# Minibinder mutants against a SWIM-type domain-containing protein

The target was a SWIM-type domain-containing protein from a Planctomycetaceae bacterium.

Target sequence: MNRSVLELHLMGAFNRTRAKQAEVEAKVAAGQCLIDGCTCKPRSRGLCDHHRMLFYYELRHLDTPEERAKFEADQVRDGKILLPGESVKTKRRARSPFTKVG

Starting binder: SRELYKENRRAVQEAIKTLEKYLKLLPDDDPDKPFKKLILEKLKKLDKYYKEIIKDPNAPDEEEHLKIYIEYVKQYIEELKKKIKALEAKQAQ

Backbone model:
């Protein structure tokens, strides 16, 4: 089965469980890094600078494009990083609290 | 890595156009069509991301990712072009 490396990479966010997606949304809304236990402000793709550097360090130590795509897809699926350009729903627009009494 | 962001964006835009062409050629009941539409949505969001990050003077340095990612995108374009050629040949029969 010859699935594209790009498609394998992008499938990570496609395959998040409901629970994991809710967790991602909560951390993004709180302005927190996606890594469990981290309270630092995210810089890129939901990660603080420290964890972003670690992610790419681990990525570059993989030998093939397929391994890199799978590693990245797994982290995206598990809510540990966002896809580049991923839009995460964080808030509902609040209705006005003001009621007019006639 | 601003030039790499621009290069990646151009590749993504080409992938979007190529995938849109592929999707127009696929029959509406082809099982690959729903999945490819999801991929198209992801690519369009990526195009918007690159558009904004190119303008951002504080854009993070993602040189290693950008070098890897552009090769994923170029490979995808070539694979799509092969599939398009096959569909066009089949429809000409």
């Amino acid at each position: 089965m010859n699935r594209s490396v790009l498609e394998l990479h992008l499938m990570g966010a496609f395959n998040r469980t409901r629970a994991k997606q809710a967790e991602v949304e909560a951390k993004v809304a709180a302005g927190q890094c996606l890594i469990d236990g981290c309270t630092c402000k995210p810089r890129s793709r939901g990660l603080c600078d420290h964890h972003r550097m670690l992610f790419y360090y681990e990525l570059r130590h993989l030998d093939t494009p397929e391994e890199r795509a799978k590693f990245e897809a797994d982290q995206v699926r598990d809510g540990k990083i966002l896809l580049p350009g991923e839009s995460v729903k964080t808030k509902r627009r609040a209705r006005s609290p003001f009621t007019k009494v006639g | 890595s601003r030039e790499l962001y621009k290069e990646n964006r151009r590749a993504v835009q080409e992938a979007i156009k190529t995938l849109e062409k592929y999707l127009k050629l696929l029959p509406d009941d082809d099982p690959d069509k729903p999945f490819k539409k999801l991929i198209l949505e992801k690519l369009k969001k990526l195009d918007k991301y690159y558009k904004e990050i190119i303008k951002d003077p504080n854009a993070p340095d993602e040189e290693e990712h950008l070098k890897i990612y552009i090769e994923y995108v170029k490979q995808y374009i070539e694979e799509l072009k092969k599939k398009i050629k096959a569909l066009e040949a089949k429809q000409a029969q």

All structures and binding effects here were predicted by computation, and none was measured.

## Helix 3 and its neighbours

The first mutant, H65Y, replaced a histidine in the binder's helix 3 that lay against target Tyr56. With H65Y, the binder's predicted hold tightened, and this became the current lead. Tyr65 kept that contact, reached target Leu59 and Pro84, and hydrogen-bonded to target Arg45 and Glu72. Its longer, hydroxyl-tipped ring probably spanned a gap that histidine could not.

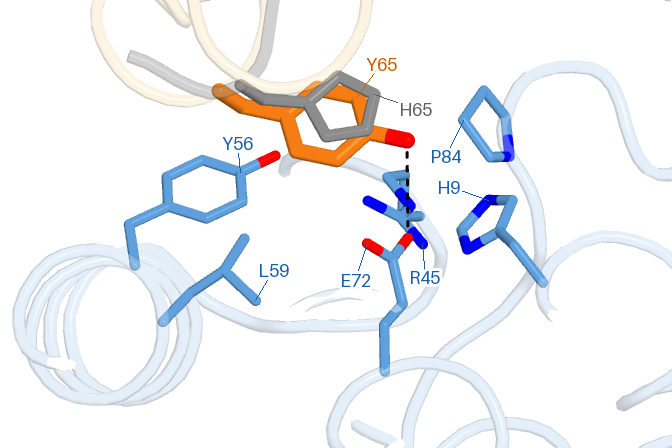
H65Y, with the old side chain in gray, the new one in orange, and target residues including Arg45, Tyr56 and Glu72 in blue. Dashes in these pictures mark polar contacts in a single prediction; the discussion ignores those that don't recur across predictions.

Next came F35H, P60Y and Y69F. Phe35, in helix 2, had touched target Arg3, Glu7 and Met11; the loop residue Pro60, target Arg43 and Ser44; and Tyr69, in helix 3, target Leu6 and His9. Were the binder to take on these mutations, the predicted result would be a loss of binding, so they were dropped. His35 hydrogen-bonded to target Glu7 and Tyr60 to target Arg52, while Phe69 kept its neighbours. Binder Tyr65 lost its hydrogen bonds, a possible cost that could not be traced to any one mutation.

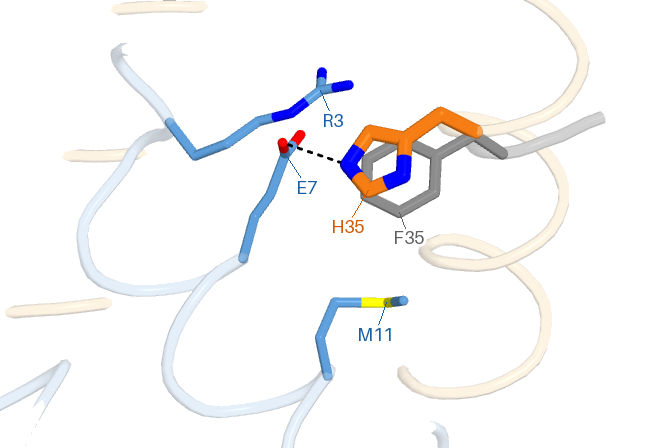
F35H beside target Arg3, Glu7 and Met11.

K42L, L46R and Y76S followed. In helix 2, Lys42 had rested on target Leu10 and Leu46 on target Pro84. In helix 3, Tyr76 had covered target Ser4, Leu6 and Glu7, hydrogen-bonding to the glutamate. Grafting the set onto the current lead improved its predicted grip, and it was carried forward. Leu42 met target Leu10 and Phe14, Arg46 added a hydrogen bond to target His9, and Ser76 touched only target Leu6. Binder Tyr69 now hydrogen-bonded to target Arg45 and Glu72. Better nonpolar packing and new polar links may have outweighed the lost ring, though their shares were not separated.

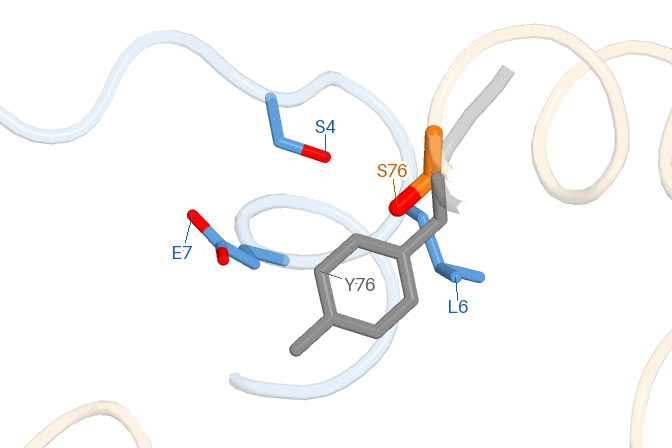
Y76S near target Ser4, Leu6 and Glu7.

R46L, Y69Q and Y72N altered the Arg46 and Tyr69 just described, along with Tyr72 in helix 3. That tyrosine had nestled among target Val5, Leu6, His9, Pro65 and Ala69, hydrogen-bonding to the Ala69 backbone. This mutant's predicted binding fell far below the current lead's. Leu46 kept only target Pro84, Gln69 only a hydrogen bond to target His9, and Asn72 only target Val5. The shorter side chains probably left much of this surface uncovered.

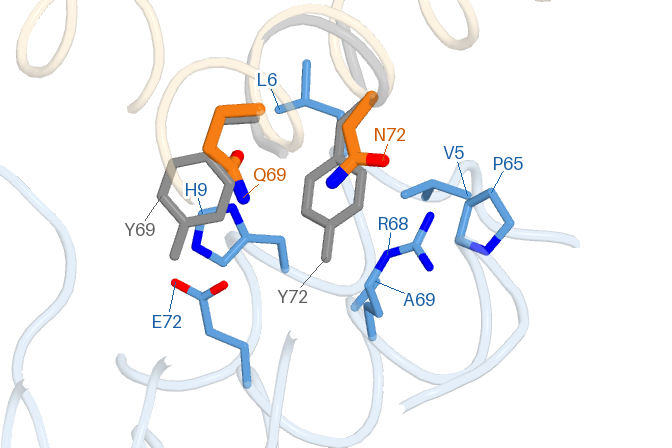
Y72N and Y69Q with target residues including Val5, Leu6, His9, Ala69 and Glu72.

## The face of helix 2

L38Q, I39V and Y49I all lay in helix 2. Leu38 had touched target Met11, Ile39 target Glu7 and Met11, and Tyr49 target Pro84 and Gly85. With these mutations, the predicted hold loosened sharply. No reliable placement of the binder emerged, so new contacts could not be read. Thinner nonpolar cover along the helix was one possible cause.

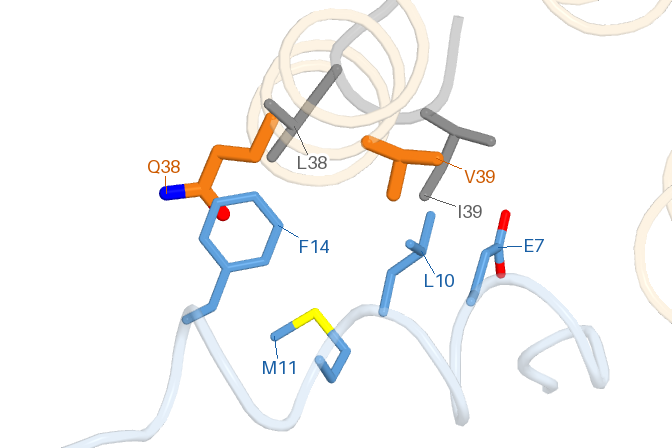
I39V and L38Q with target Glu7, Leu10, Met11 and Phe14.

F35I, L42R and Y49R changed the same helix, where Phe35 had met target Glu7 and Met11, Leu42 target Leu10 and Phe14, and Tyr49 target Pro84 and Gly85. If the binder took on this set, a large loss of binding would be expected. It docked differently, with Ile35 on target Phe14, Arg42 in a salt bridge with target Glu7, and Arg49 lacking a steady partner. The rearrangement obscured each mutation's part.

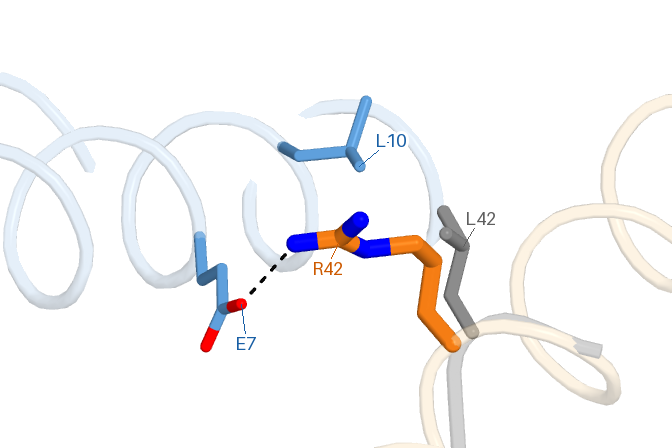
L42R near target Glu7 and Leu10, with the old binder laid onto the new pose.

## The loop and the far end of helix 3

The next mutant combined K36R, D61N and S76T. Lys36, in helix 2, had formed a salt bridge with target Glu7; the loop residue Asp61, a backbone hydrogen bond with target Arg52; and Ser76, a contact with target Leu6. Adding these to the current lead greatly loosened its modelled grip. Arg36 kept the bridge, Thr76 gained a hydrogen bond to target Ser4, and Asn61 only grazed target Arg52. Removing a negative charge near that arginine may have hurt, but the contacts hardly explained so large a drop.

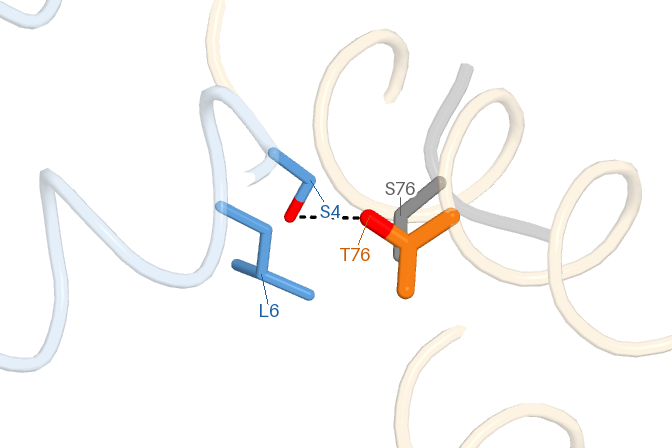
S76T beside target Ser4 and Leu6.

A92S changed an alanine at the end of helix 3 that had no lasting contact with the target. The mutant's predicted binding paralleled the current lead's, and it was not kept. Ser92 also stayed clear of the target, which probably explained the indifference.

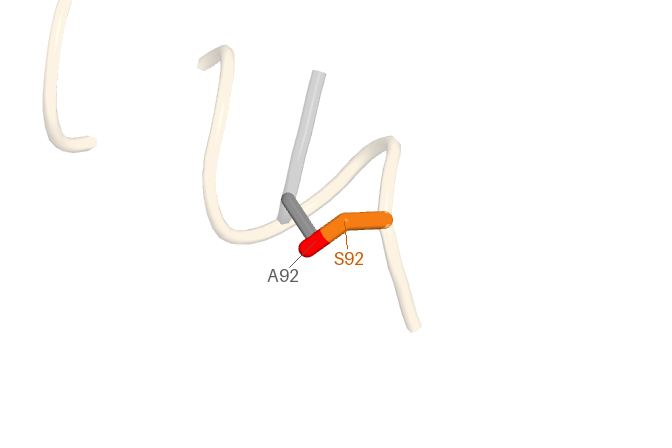
A92S, with no target residue close enough to draw.

## Around target Leu6 and Leu10

L42I swapped the leucine against target Leu10 and Phe14 for its isomer. With L42I, the computed hold loosened. Ile42 touched the same residues, but binder Arg46 lost target His9 and Pro84, and binder Tyr69 lost its hydrogen bond to target Arg45. Branching closer to the backbone may have nudged the helix enough to disturb them.

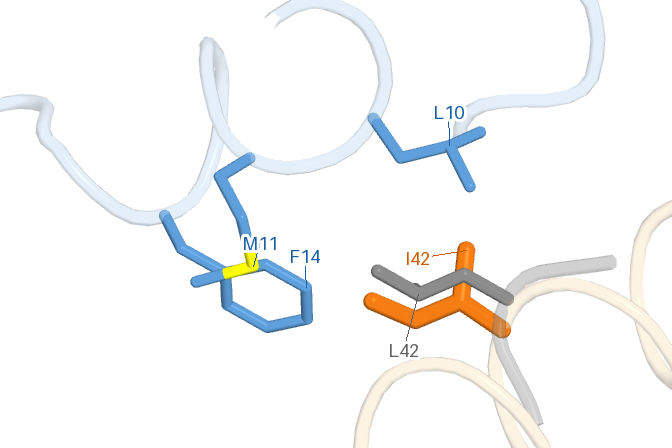
L42I with target Leu10, Met11 and Phe14.

Y72L replaced only the tyrosine lodged among target Val5, Leu6, His9, Pro65 and Ala69. Were the binder to adopt it, the predicted result would be a large loss of binding. Leu72 reached just target Val5 and Pro65, the bond to the Ala69 backbone vanished, and binder Tyr69 let go of target Arg45 and Glu72. Like asparagine earlier, leucine seemed too short to fill the site.

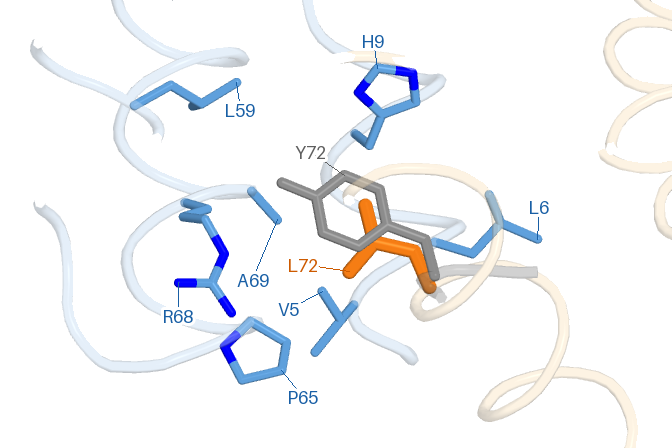
Y72L among target residues including Val5, Leu6, His9, Pro65 and Ala69.

## Across the contact helices

L42R returned alongside Y49P and Y65M. Leu42 had lain on target Leu10 and Phe14, Tyr49 on target Pro84 and Gly85, and Tyr65 on target Tyr56. Grafting these onto the current lead left its predicted grip about the same, and they were not kept. The binder sat differently, however: Arg42 paired with target Glu7, Pro49 made no steady contact, and Met65 moved to a patch including target Val5, Leu8 and Ala69. The tie therefore said little about how these residues would suit the original arrangement.

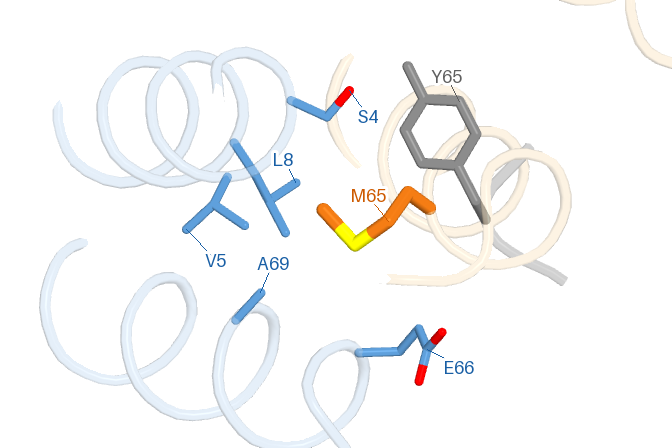
Y65M near target Ser4, Val5, Leu8, Glu66 and Ala69, with the old binder laid onto the new pose.

F35H was then tried alone, replacing the ring on target Glu7 and Met11. Its predicted binding matched that of the current lead, which stayed in place. His35 gave up target Met11 but hydrogen-bonded to target Arg3 and Glu7, apparently an even trade. This hinted that the earlier loss involving F35H owed more to P60Y or Y69F, although the background had since changed.

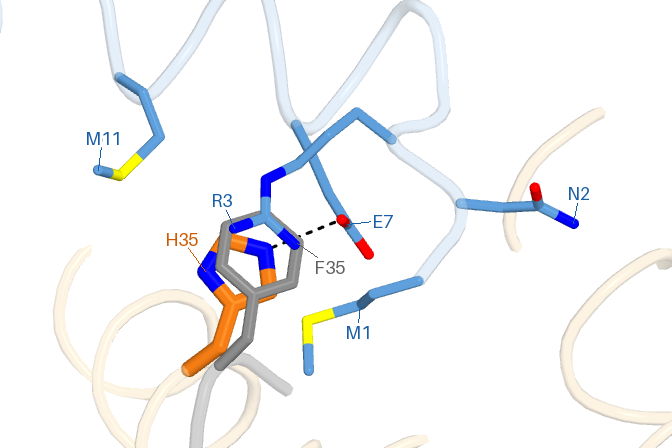
F35H with target residues including Arg3, Glu7 and Met11.

## Away from the interface

A11L in helix 1, D56E in a loop and K90E in helix 3 changed binder residues with no steady target contact. With these mutations, the predicted hold tightened, and the mutant became the current lead. The new residues made no steady contact either, so the interface did not explain the gain. Effects on the binder's fold or overall charge were possible.

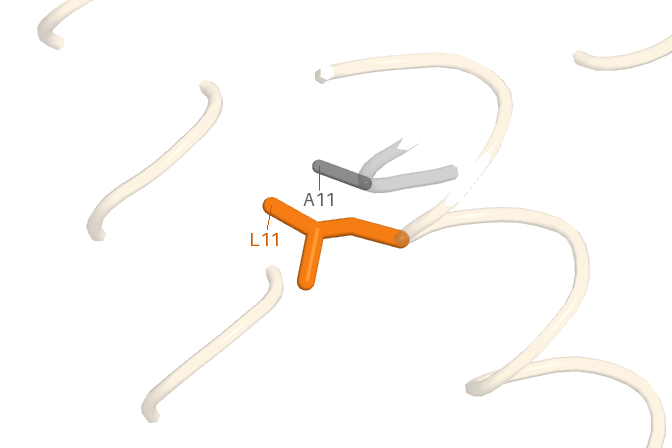
A11L, with no target residue near enough to draw.

## Near target His9, Pro65 and Pro84

R46Q replaced the arginine that hydrogen-bonded to target His9 and leaned on target Pro84. If the binder took on R46Q, weaker binding would be expected. Gln46 touched target Leu10 and hydrogen-bonded to the target's Pro84 backbone, while binder Tyr65 slipped off target Phe55 and Leu59. Like leucine at this position, glutamine made no bond to His9, perhaps for lack of arginine's reach.

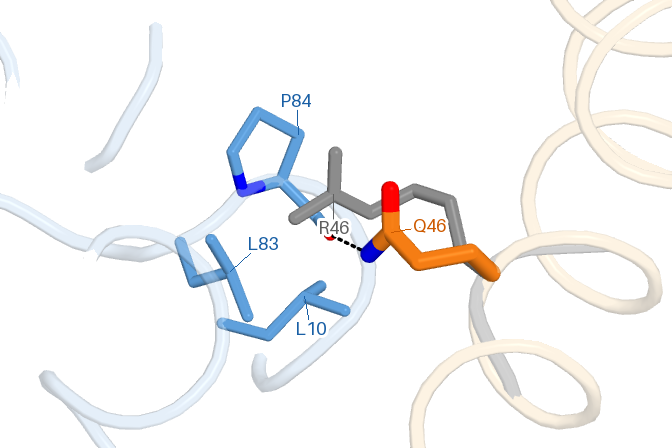
R46Q with target Leu10, Leu83 and Pro84, the old binder laid onto the new pose.

E71I removed a helix 3 glutamate that touched target Pro65 and formed a salt bridge with target Arg68. Placing it on the current lead left the modelled grip essentially unchanged, and it was not kept. Ile71 retained the proline contact, suggesting that the bridge added little or that nonpolar packing made up for it.

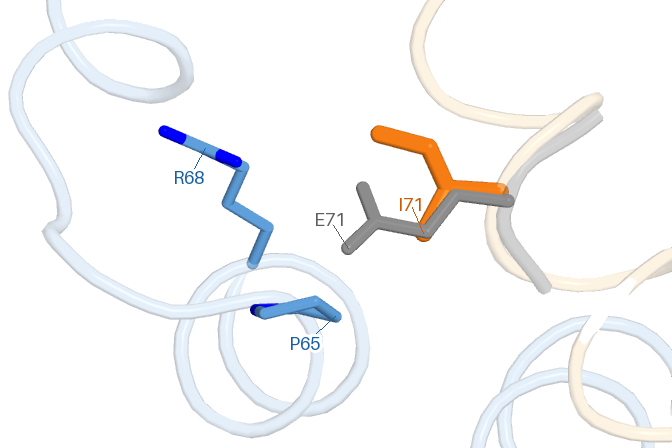
E71I beside target Pro65 and Arg68.

F35M, L42V and Y49F revisited helix 2, where Phe35 had touched target Arg3, Glu7 and Met11, Leu42 target Leu10, and Tyr49 target Pro84 and Gly85. This mutant's predicted binding badly underperformed the current lead's. The binder shifted: Met35 had no steady contact, Val42 met target Leu10 and Phe14, and Phe49 kept only target Gly85. Binder Leu38 and Ile39 both left target Met11. Side-chain shape probably mattered beyond nonpolar character, though no single mutation could be blamed.

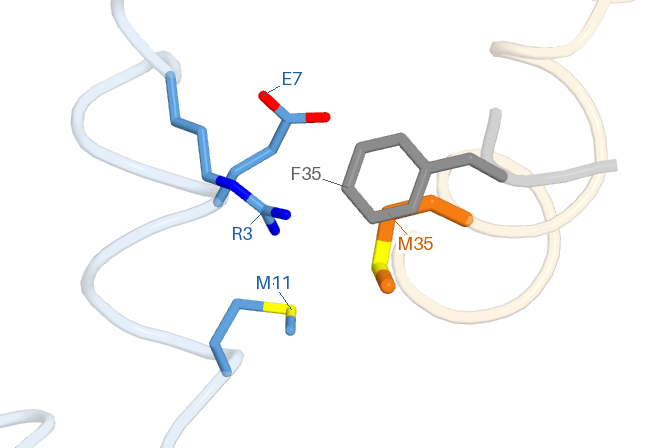
F35M with target Arg3, Glu7 and Met11.

## What the predictions favored

The best design carried A11L, K42L, L46R, D56E, H65Y, Y76S and K90E. It was predicted to bind far better than the starting binder, with a confidently modelled interface.

Final binder: SRELYKENRRLVQEAIKTLEKYLKLLPDDDPDKPFKKLILELLKKRDKYYKEIIKEPNAPDEEEYLKIYIEYVKQSIEELKKKIKALEAEQAQ

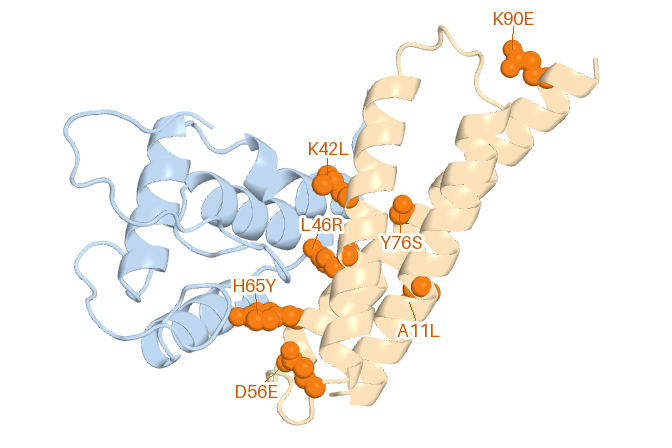
The final complex, with the target in pale blue, the binder in pale orange, and side chains that differ from the start as orange spheres.

On binder helix 3, the predictions favored tyrosine at 72, filling the site around target Val5, Leu6 and Pro65 and bonding to the Ala69 backbone. They also favored tyrosine at 65, against target Tyr56 and Leu59. Tyr69, linking target Arg45 and Glu72, belonged to the best design but was never changed alone.

On helix 2, they favored leucine at 42 against target Leu10 and arginine at 46 reaching target His9. Nonpolar Leu38 and Ile39 covered target Met11 and Tyr49 covered target Pro84, though these were tested only in combinations. Binder position 35 tolerated histidine, 71 isoleucine and 92 serine.

The changes to avoid, by these predictions, were a smaller side chain at 72, isoleucine at 42 and glutamine at 46. Replacing several of helix 2's nonpolar contacts at once was also risky, as it repeatedly moved or unsettled the modelled binder.